# A nanobody against archaeal ribonuclease P protein component 4

The target was ribonuclease P protein component 4 from Archaea, a subunit of the enzyme that trims the 5′ ends of precursor tRNAs. Its binding site combined a lysine-rich helical face, bearing a tyrosine and a methionine, with neighbouring loops, one of them containing cysteines.

Target sequence: MKDYQRIGLERIKILMQMCRKYPDKAKRYTYLAKKLSMKTGLPIPREYKRWICKNCGEYLIPGKNCTVRLKNKLRIVTCKACGKIKRFNYANK

Starting nanobody sequence: QVQLVESGGGLVQAGGSLRLSCAASRIIGDESAWAWFRRAPGKEREFVAAIRWSGGRTYYADSVKGRFTISRDHAKNTVSLQMNSLRPEDTAVYYCAITLGPDSLYSAEKYDYWGQGTRVTVSA

Here is the predicted structure of the unmutated complex.
């Protein structure tokens, strides 16, 4: 792994972690992480990417811009901005 | 490092049709939006149409609603703009653009990747 890729991955993770810490700036941090992901060729780690709305690009924060419902063994997340519904297993935190 | 290539421009009589296509050199991601802008001689770029890559929601400038249709093809990694009932005022260079941002689909300055443009001329 080249140095710019290693540094880029660390920065992507920091930007995604900051989305939770500073929800009002999450749009900006998500955008920067996507830009860095494109530049480095490294994917945003799945643990963060699963919380990015595929339809509108919002970083989903339960209780703020999305709703979360539990049915069977699924977590059902609905984006308030665009209505997109995402489903994933409880075991996939 | 992302290249966008437009095609399909040309000369057409008023009332005619053209179909523009834009291909990207790499996969951009589900959270992107792809758009067409145009620039007429002596004017600034103006928004024409956009489509969200994953969900397919479309957006149009009022001046083209009902005449232009934007569509996407995931398999070919392309978007197209079907332009019907063309008018002389549609004459412009048409640009394909992609944004990674979640908002500001109408503002050219918010787009991250741009093509070189394809010229459309509509004669009276």
């Amino acid at each position: 792994m080249k140095d710019y890729q290693r540094i880029g991955l660390e920065r992507i993770k920091i930007l995604m972690q900051m989305c939770r810490k500073y929800p009002d700036k999450a749009k900006r941090y998500t955008y920067l992480a996507k830009k860095l992901s494109m530049k480095t060729g490294l994917p945003i780690p799945r643990e963060y990417k699963r919380w990015i709305c595929k339809n509108c690009g919002e970083y989903l924060i339960p209780g703020k811009n999305c709703t979360v419902r539990l049915k069977n063994k699924l977590r059902i997340v609905t984006c308030k901005a665009c209505g997109k519904i995402k489903r994933f297993n409880y075991a996939n935190k | 490092q992302v290249q966008l290539v437009e095609s399909g421009g040309g000369l057409v009589q008023a009332g005619g049709s053209l179909r523009l296509s834009c291909a990207a050199s790499r996969i951009i991601g589900d959270e992107s939006a792809w758009a067409w802008f145009r620039r007429a001689p002596g004017k600034e770029r103006e928004f024409v149409a956009a489509i969200r890559w994953s969900g397919g929601r479309t957006y149009y400038a009022d001046s083209v609603k009902g005449r232009f249709t934007i569509s996407r093809d995931h398999a070919k990694n392309t978007v197209s703009l079907q332009m019907n009932s063309l008018r002389p005022e549609d004459t412009a260079v048409y640009y394909c653009a992609i944004t990674l941002g979640p908002d500001s689909l109408y503002s050219a300055e918010k787009y991250d990747y741009w093509g070189q443009g394809t010229r459309v001329t509509v004669s009276a």

Every structure and every effect on binding described here was predicted by computation, not measured. Residues are numbered sequentially along each chain rather than by an antibody convention.

The binder began with all three of its recognition loops, the CDRs, on the target. CDR1 reached target K34, M38, I52 and K54, CDR2 met K54 and C56 in the cysteine loop, and CDR3 lay mainly along the helix from K27 to K35. Each trial made one replacement in the working design, the best variant up to that point, and was compared with it.

## CDR2 and CDR1 between the cysteine loop and the helix

Trial 1 made the replacement S54→Y in CDR2, where the serine had rested against target K54. The variant came out ahead in the prediction and became the working design. The tyrosine kept that contact and also reached target N55 and K84. Its ring probably spanned a gap that serine could not, offering a flat surface to the hydrocarbon stems of the lysines.

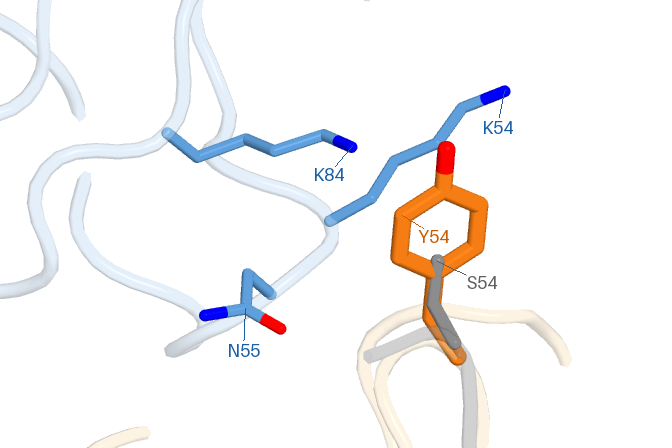
S54→Y beside target K54, N55 and K84, with the old side chain in gray, the new one in orange and target residues in blue. Dashes in these pictures mark polar contacts in a single prediction; the text goes by what most predictions agree on, which may be fewer bonds.

In trial 2, E31→I replaced a CDR1 glutamate that touched target I52. This one fell behind in the prediction, so E31 stayed. The isoleucine found no lasting partner, and neighbouring binder D30 left target K54 for contact with K34 and a salt bridge to K49. Removing an acid beside so many lysines may have altered how the loop settled, without a hydrophobic contact in return.

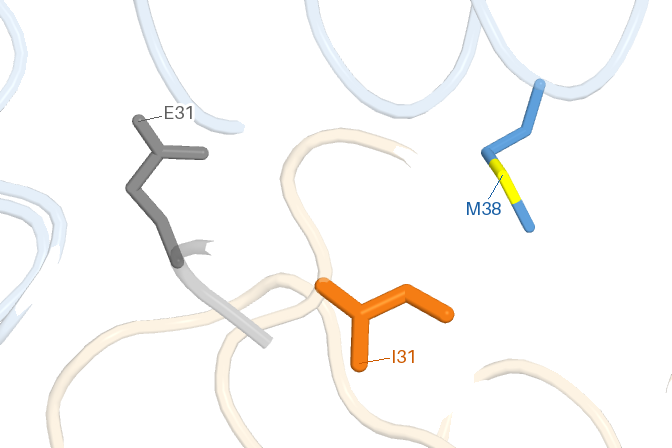
E31→I near target M38, with the old binder laid onto the new pose.

Trial 3 tested R26→Y in CDR1. The arginine had lain against target M38 and hydrogen-bonded to its backbone. The prediction put the variant far behind, and it was dropped. It could not be placed reliably on the target, so its contacts were unknown. A rigid ring plausibly could not reproduce the way a long, flexible arginine delivered a hydrogen-bond donor to the backbone.

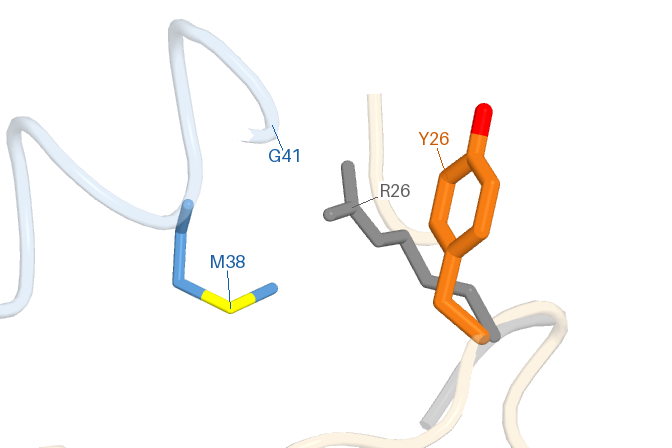
R26→Y near target M38 and G41, with the variant laid onto the earlier design's pose.

Binder G29, also in CDR1, had no stable contact with the target when trial 4 made G29→F. The replacement came out ahead in the prediction and was carried forward. The phenylalanine settled against target K34, M38 and I44. Binder E31 gained a salt bridge to target K34, while binder R52 lost its hold on target C56. Covering a largely nonpolar patch, which glycine had no side chain to reach, likely outweighed that loss.

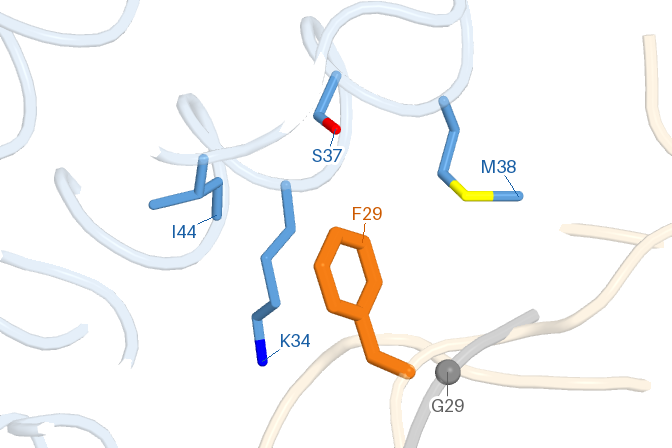
G29→F with target K34, S37, M38 and I44.

## CDR3 and CDR1 on the helical face

Trial 5 made P102→G in CDR3, at a proline that had no persistent target contact in the working design. The two came out about level in the prediction, and proline was retained. Glycine made no lasting contact either, although binder F29 added one with target S37. The proline ring apparently contributed little in this setting.

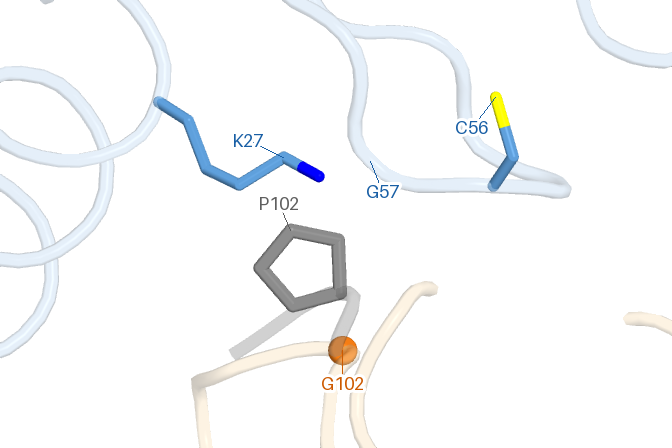
P102→G with target K27, C56 and G57.

In trial 6, Y113→R replaced a CDR3 tyrosine that only grazed target K35 and M38. The variant landed far behind in the prediction and was set aside. No dependable arrangement of the complex emerged. The tyrosine's faint contacts did not explain so large an effect, but its ring may have supported the loop, and a positive charge near target K35 may have been repelled.

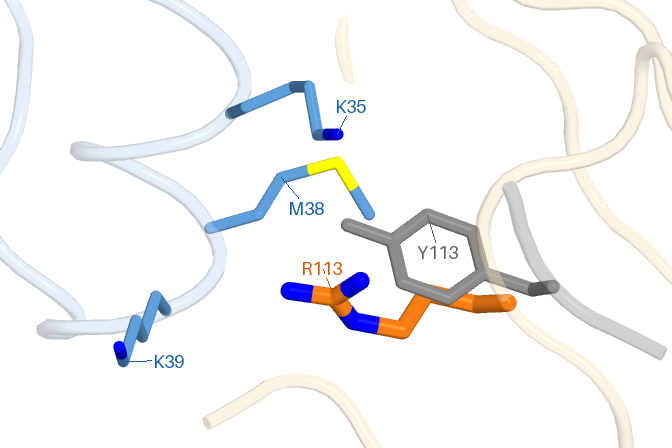
Y113→R with target K35, M38 and K39.

Trial 7 introduced L100→F in CDR3. The leucine had nestled among target Y31, K34, K35 and M38, with a backbone hydrogen bond to K34. In the prediction, phenylalanine came out far behind, and leucine remained. The new residue preserved the hydrogen bond and the contacts with K34 and M38, but lost Y31 and K35. Both side chains are hydrophobic, so the likely difficulty was fitting a broad, flat ring where a branched chain had sat.

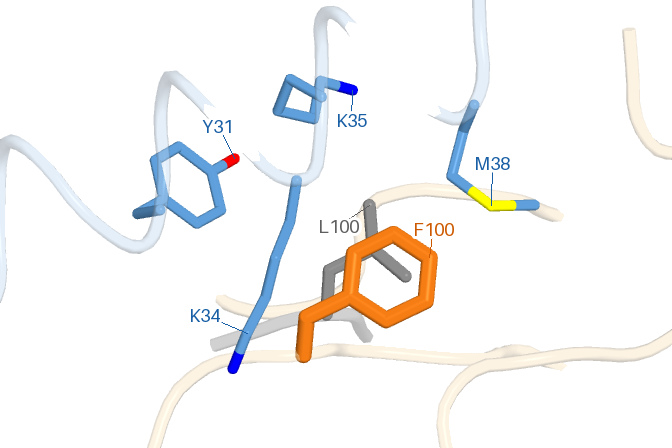
L100→F with target Y31, K34, K35 and M38.

Trial 8 returned to CDR1 with F29→A, at the ring that lay against target K34, M38 and I44. Alanine came out behind in the prediction and was not kept. It merely brushed M38. Salt bridges from binder E31 to target K34 and from binder D103 to target K27 disappeared, as did a hydrogen bond from binder Y54 to target K84. Like glycine, alanine seemed too small to cover the patch.

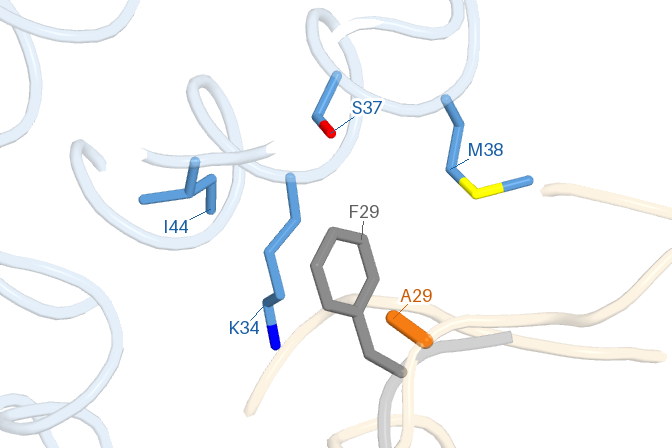
F29→A with target K34, S37, M38 and I44.

For trial 9, L100→Y replaced the CDR3 leucine seated against target Y31, K34, K35 and M38. The working design stood, as this variant finished far behind in the prediction. Its position on the target was uncertain. Tyrosine presumably shared phenylalanine's difficulty with shape, while adding a hydroxyl that needed water or another polar partner.

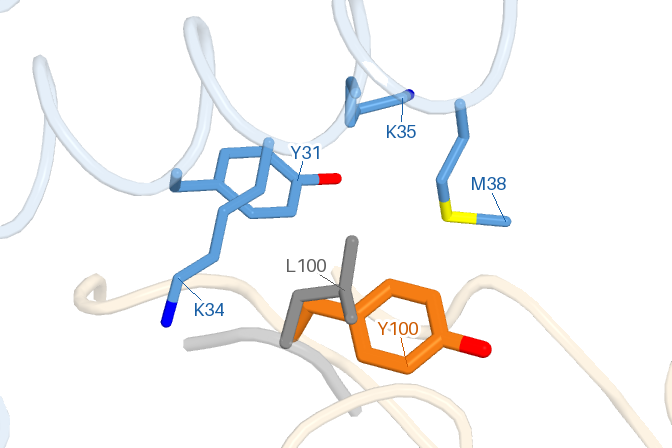
L100→Y with target Y31, K34, K35 and M38.

Trial 10 made D112→M in CDR3. The aspartate had touched and hydrogen-bonded to target Y31 and formed a salt bridge with K35. Methionine came out far behind in the prediction and was discarded. The modelled complex was too doubtful to supply new contacts. An uncharged, largely nonpolar side chain could hardly stand in for either polar interaction, which probably accounted for the result.

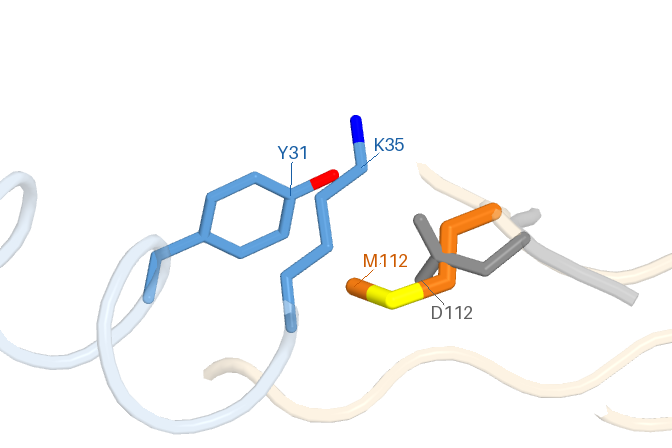
D112→M with target Y31 and K35.

## The cysteine loop and the adjoining helix

In trial 11, Y54→D exchanged the CDR2 tyrosine, which lay against target K54, N55 and K84 and hydrogen-bonded to K84. The prediction placed the variant far behind, leaving tyrosine in place. Aspartate made only glancing contact with target K54. Binder D30 and E31 lost contact with target K54 and G57 respectively, though binder P102 picked up G57. An acid might seem suited to nearby lysines, but this one, like serine, probably lacked the reach and surface of the ring.

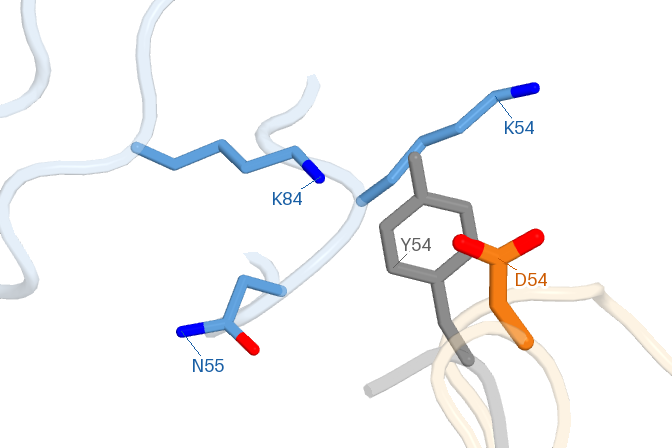
Y54→D with target K54, N55 and K84.

Trial 12 tested L100→N, at the binder leucine that contacted Y31, K34, K35 and M38 on the target helix. Asparagine ended far behind in the prediction and was not adopted. The variant had no trustworthy placement on the target. Because asparagine is close to leucine in size but polar, the result suggested that the position needed hydrophobic character as well as fit.

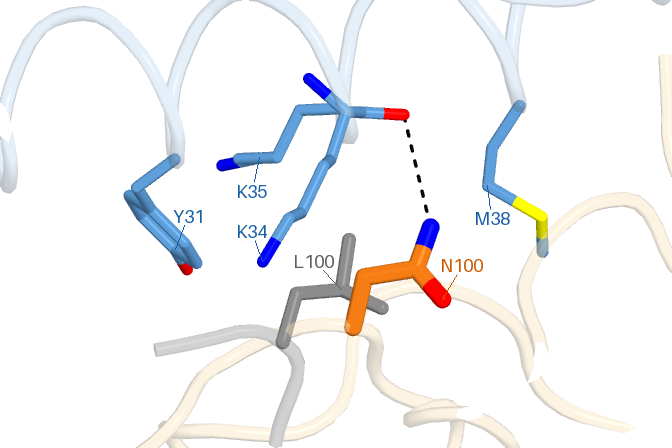
L100→N with target Y31, K34, K35 and M38.

Trial 13 made S32→I in CDR1, where the serine had no regular partner on the target. This variant came out ahead in the prediction and took over as the working design. The isoleucine rested on target C56, and binder I28 now met target M38. Binder F29 shifted from target K34 and I44 to G41 and P43, while binder D30 stopped packing against target K54. A branched hydrophobic side chain likely suited the cysteine, although the rearranged CDR1 contacts may also have contributed.

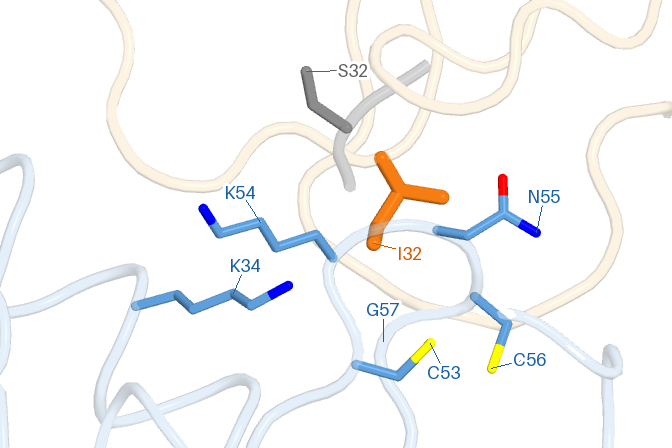
S32→I with target K34 and the loop from C53 to G57.

By trial 14, which made Y113→V, the CDR3 tyrosine was resting on target M38. Valine came out far behind in the prediction, so the tyrosine stayed. Valine still touched M38, and binder V2 and L100 gained contact with it, but binder I28 and F29 lost theirs, and F29 also left target G41. Together with the arginine result, this suggested that the aromatic ring helped to organise the binder around M38.

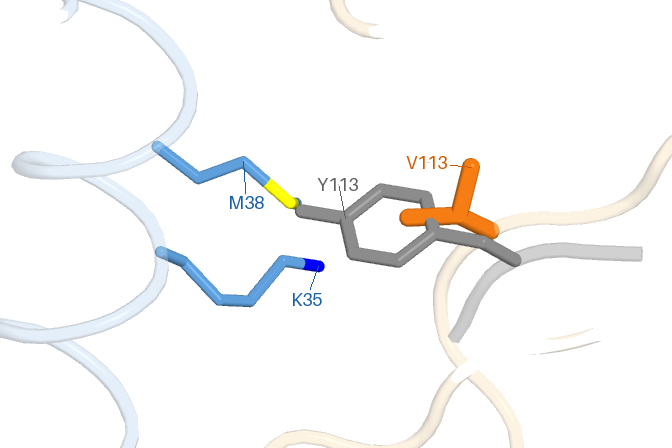
Y113→V with target K35 and M38.

In trial 15, L100→E replaced the binder leucine, which now lay against target Y31, K34 and K35 and retained its backbone hydrogen bond to K34. The variant fell far behind in the prediction and was dropped. No reliable complex was obtained. Despite the nearby lysines, a carboxylate was probably costly to bury against their hydrocarbon stems and the ring of Y31.

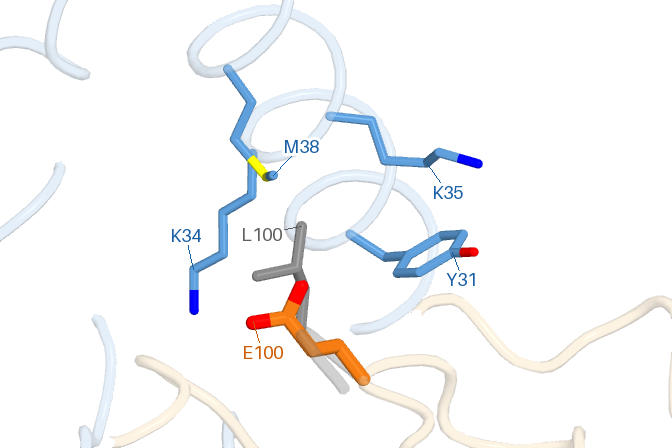
L100→E with target Y31, K34, K35 and M38.

Trial 16 made I32→Y at the CDR1 isoleucine that sat on target C56. Tyrosine came out behind in the prediction, and isoleucine was kept. The ring only skimmed target K54 and N55. Binder R52 gained a hydrogen bond to the backbone of target K54, but binder P102 and D103 lost their packing and salt bridge, respectively, with target K27. Where serine had seemed too small and polar, tyrosine was perhaps too bulky.

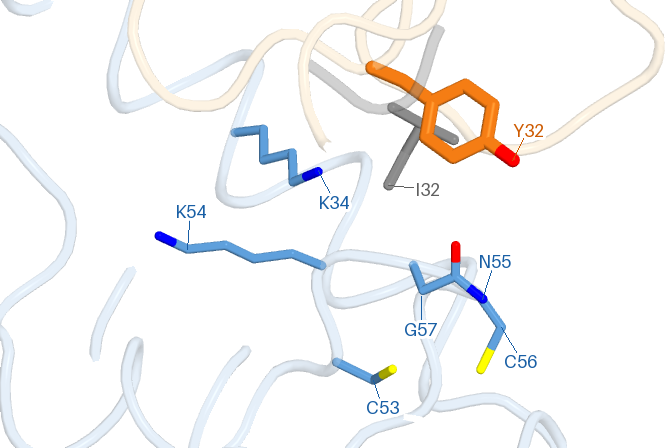
I32→Y with target K34 and the loop from C53 to G57.

## The interface as a whole

The best design of the series was that of trial 13, carrying S54→Y, G29→F and S32→I. It came out far ahead of the starting nanobody in the prediction, and its interface was modelled with moderate confidence.

Final nanobody sequence: QVQLVESGGGLVQAGGSLRLSCAASRIIFDEIAWAWFRRAPGKEREFVAAIRWYGGRTYYADSVKGRFTISRDHAKNTVSLQMNSLRPEDTAVYYCAITLGPDSLYSAEKYDYWGQGTRVTVSA

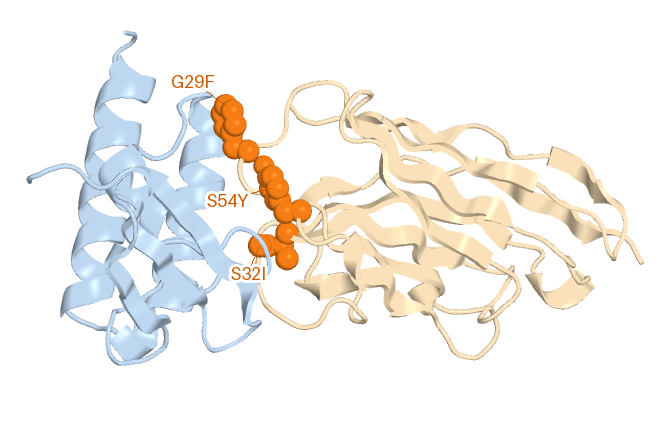
The whole final complex, with the target in pale blue, the binder in pale orange and side chains that differ from the start as orange spheres.

Along the target helix, the predictions favored leucine at binder position 100, against target Y31, K34 and K35, and aspartate at 112, paired with Y31 and K35. Around target M38, they favored a binder arginine at 26 to bond to the backbone, with aromatic rings at 29 and 113. At the cysteine loop, they preferred a medium-sized, branched hydrophobic residue at binder position 32 and a tyrosine at 54, although that ring retained only its contact with target K54 in the final model. Glutamate fared better than isoleucine at binder position 31, while 102 tolerated glycine.

The replacements to avoid, by these predictions, were rings at binder positions 26, 32 and 100, small side chains at 29 and 54, polar ones at 100, and loss of the acid at 112 or the ring at 113. The target's many lysines did not make acids welcome everywhere. Binder D30, D103 and D112 formed modelled salt bridges with target K49, K27 and K35, but at binder positions 54 and 100 the predictions favored uncharged side chains shaped to pack against the lysines.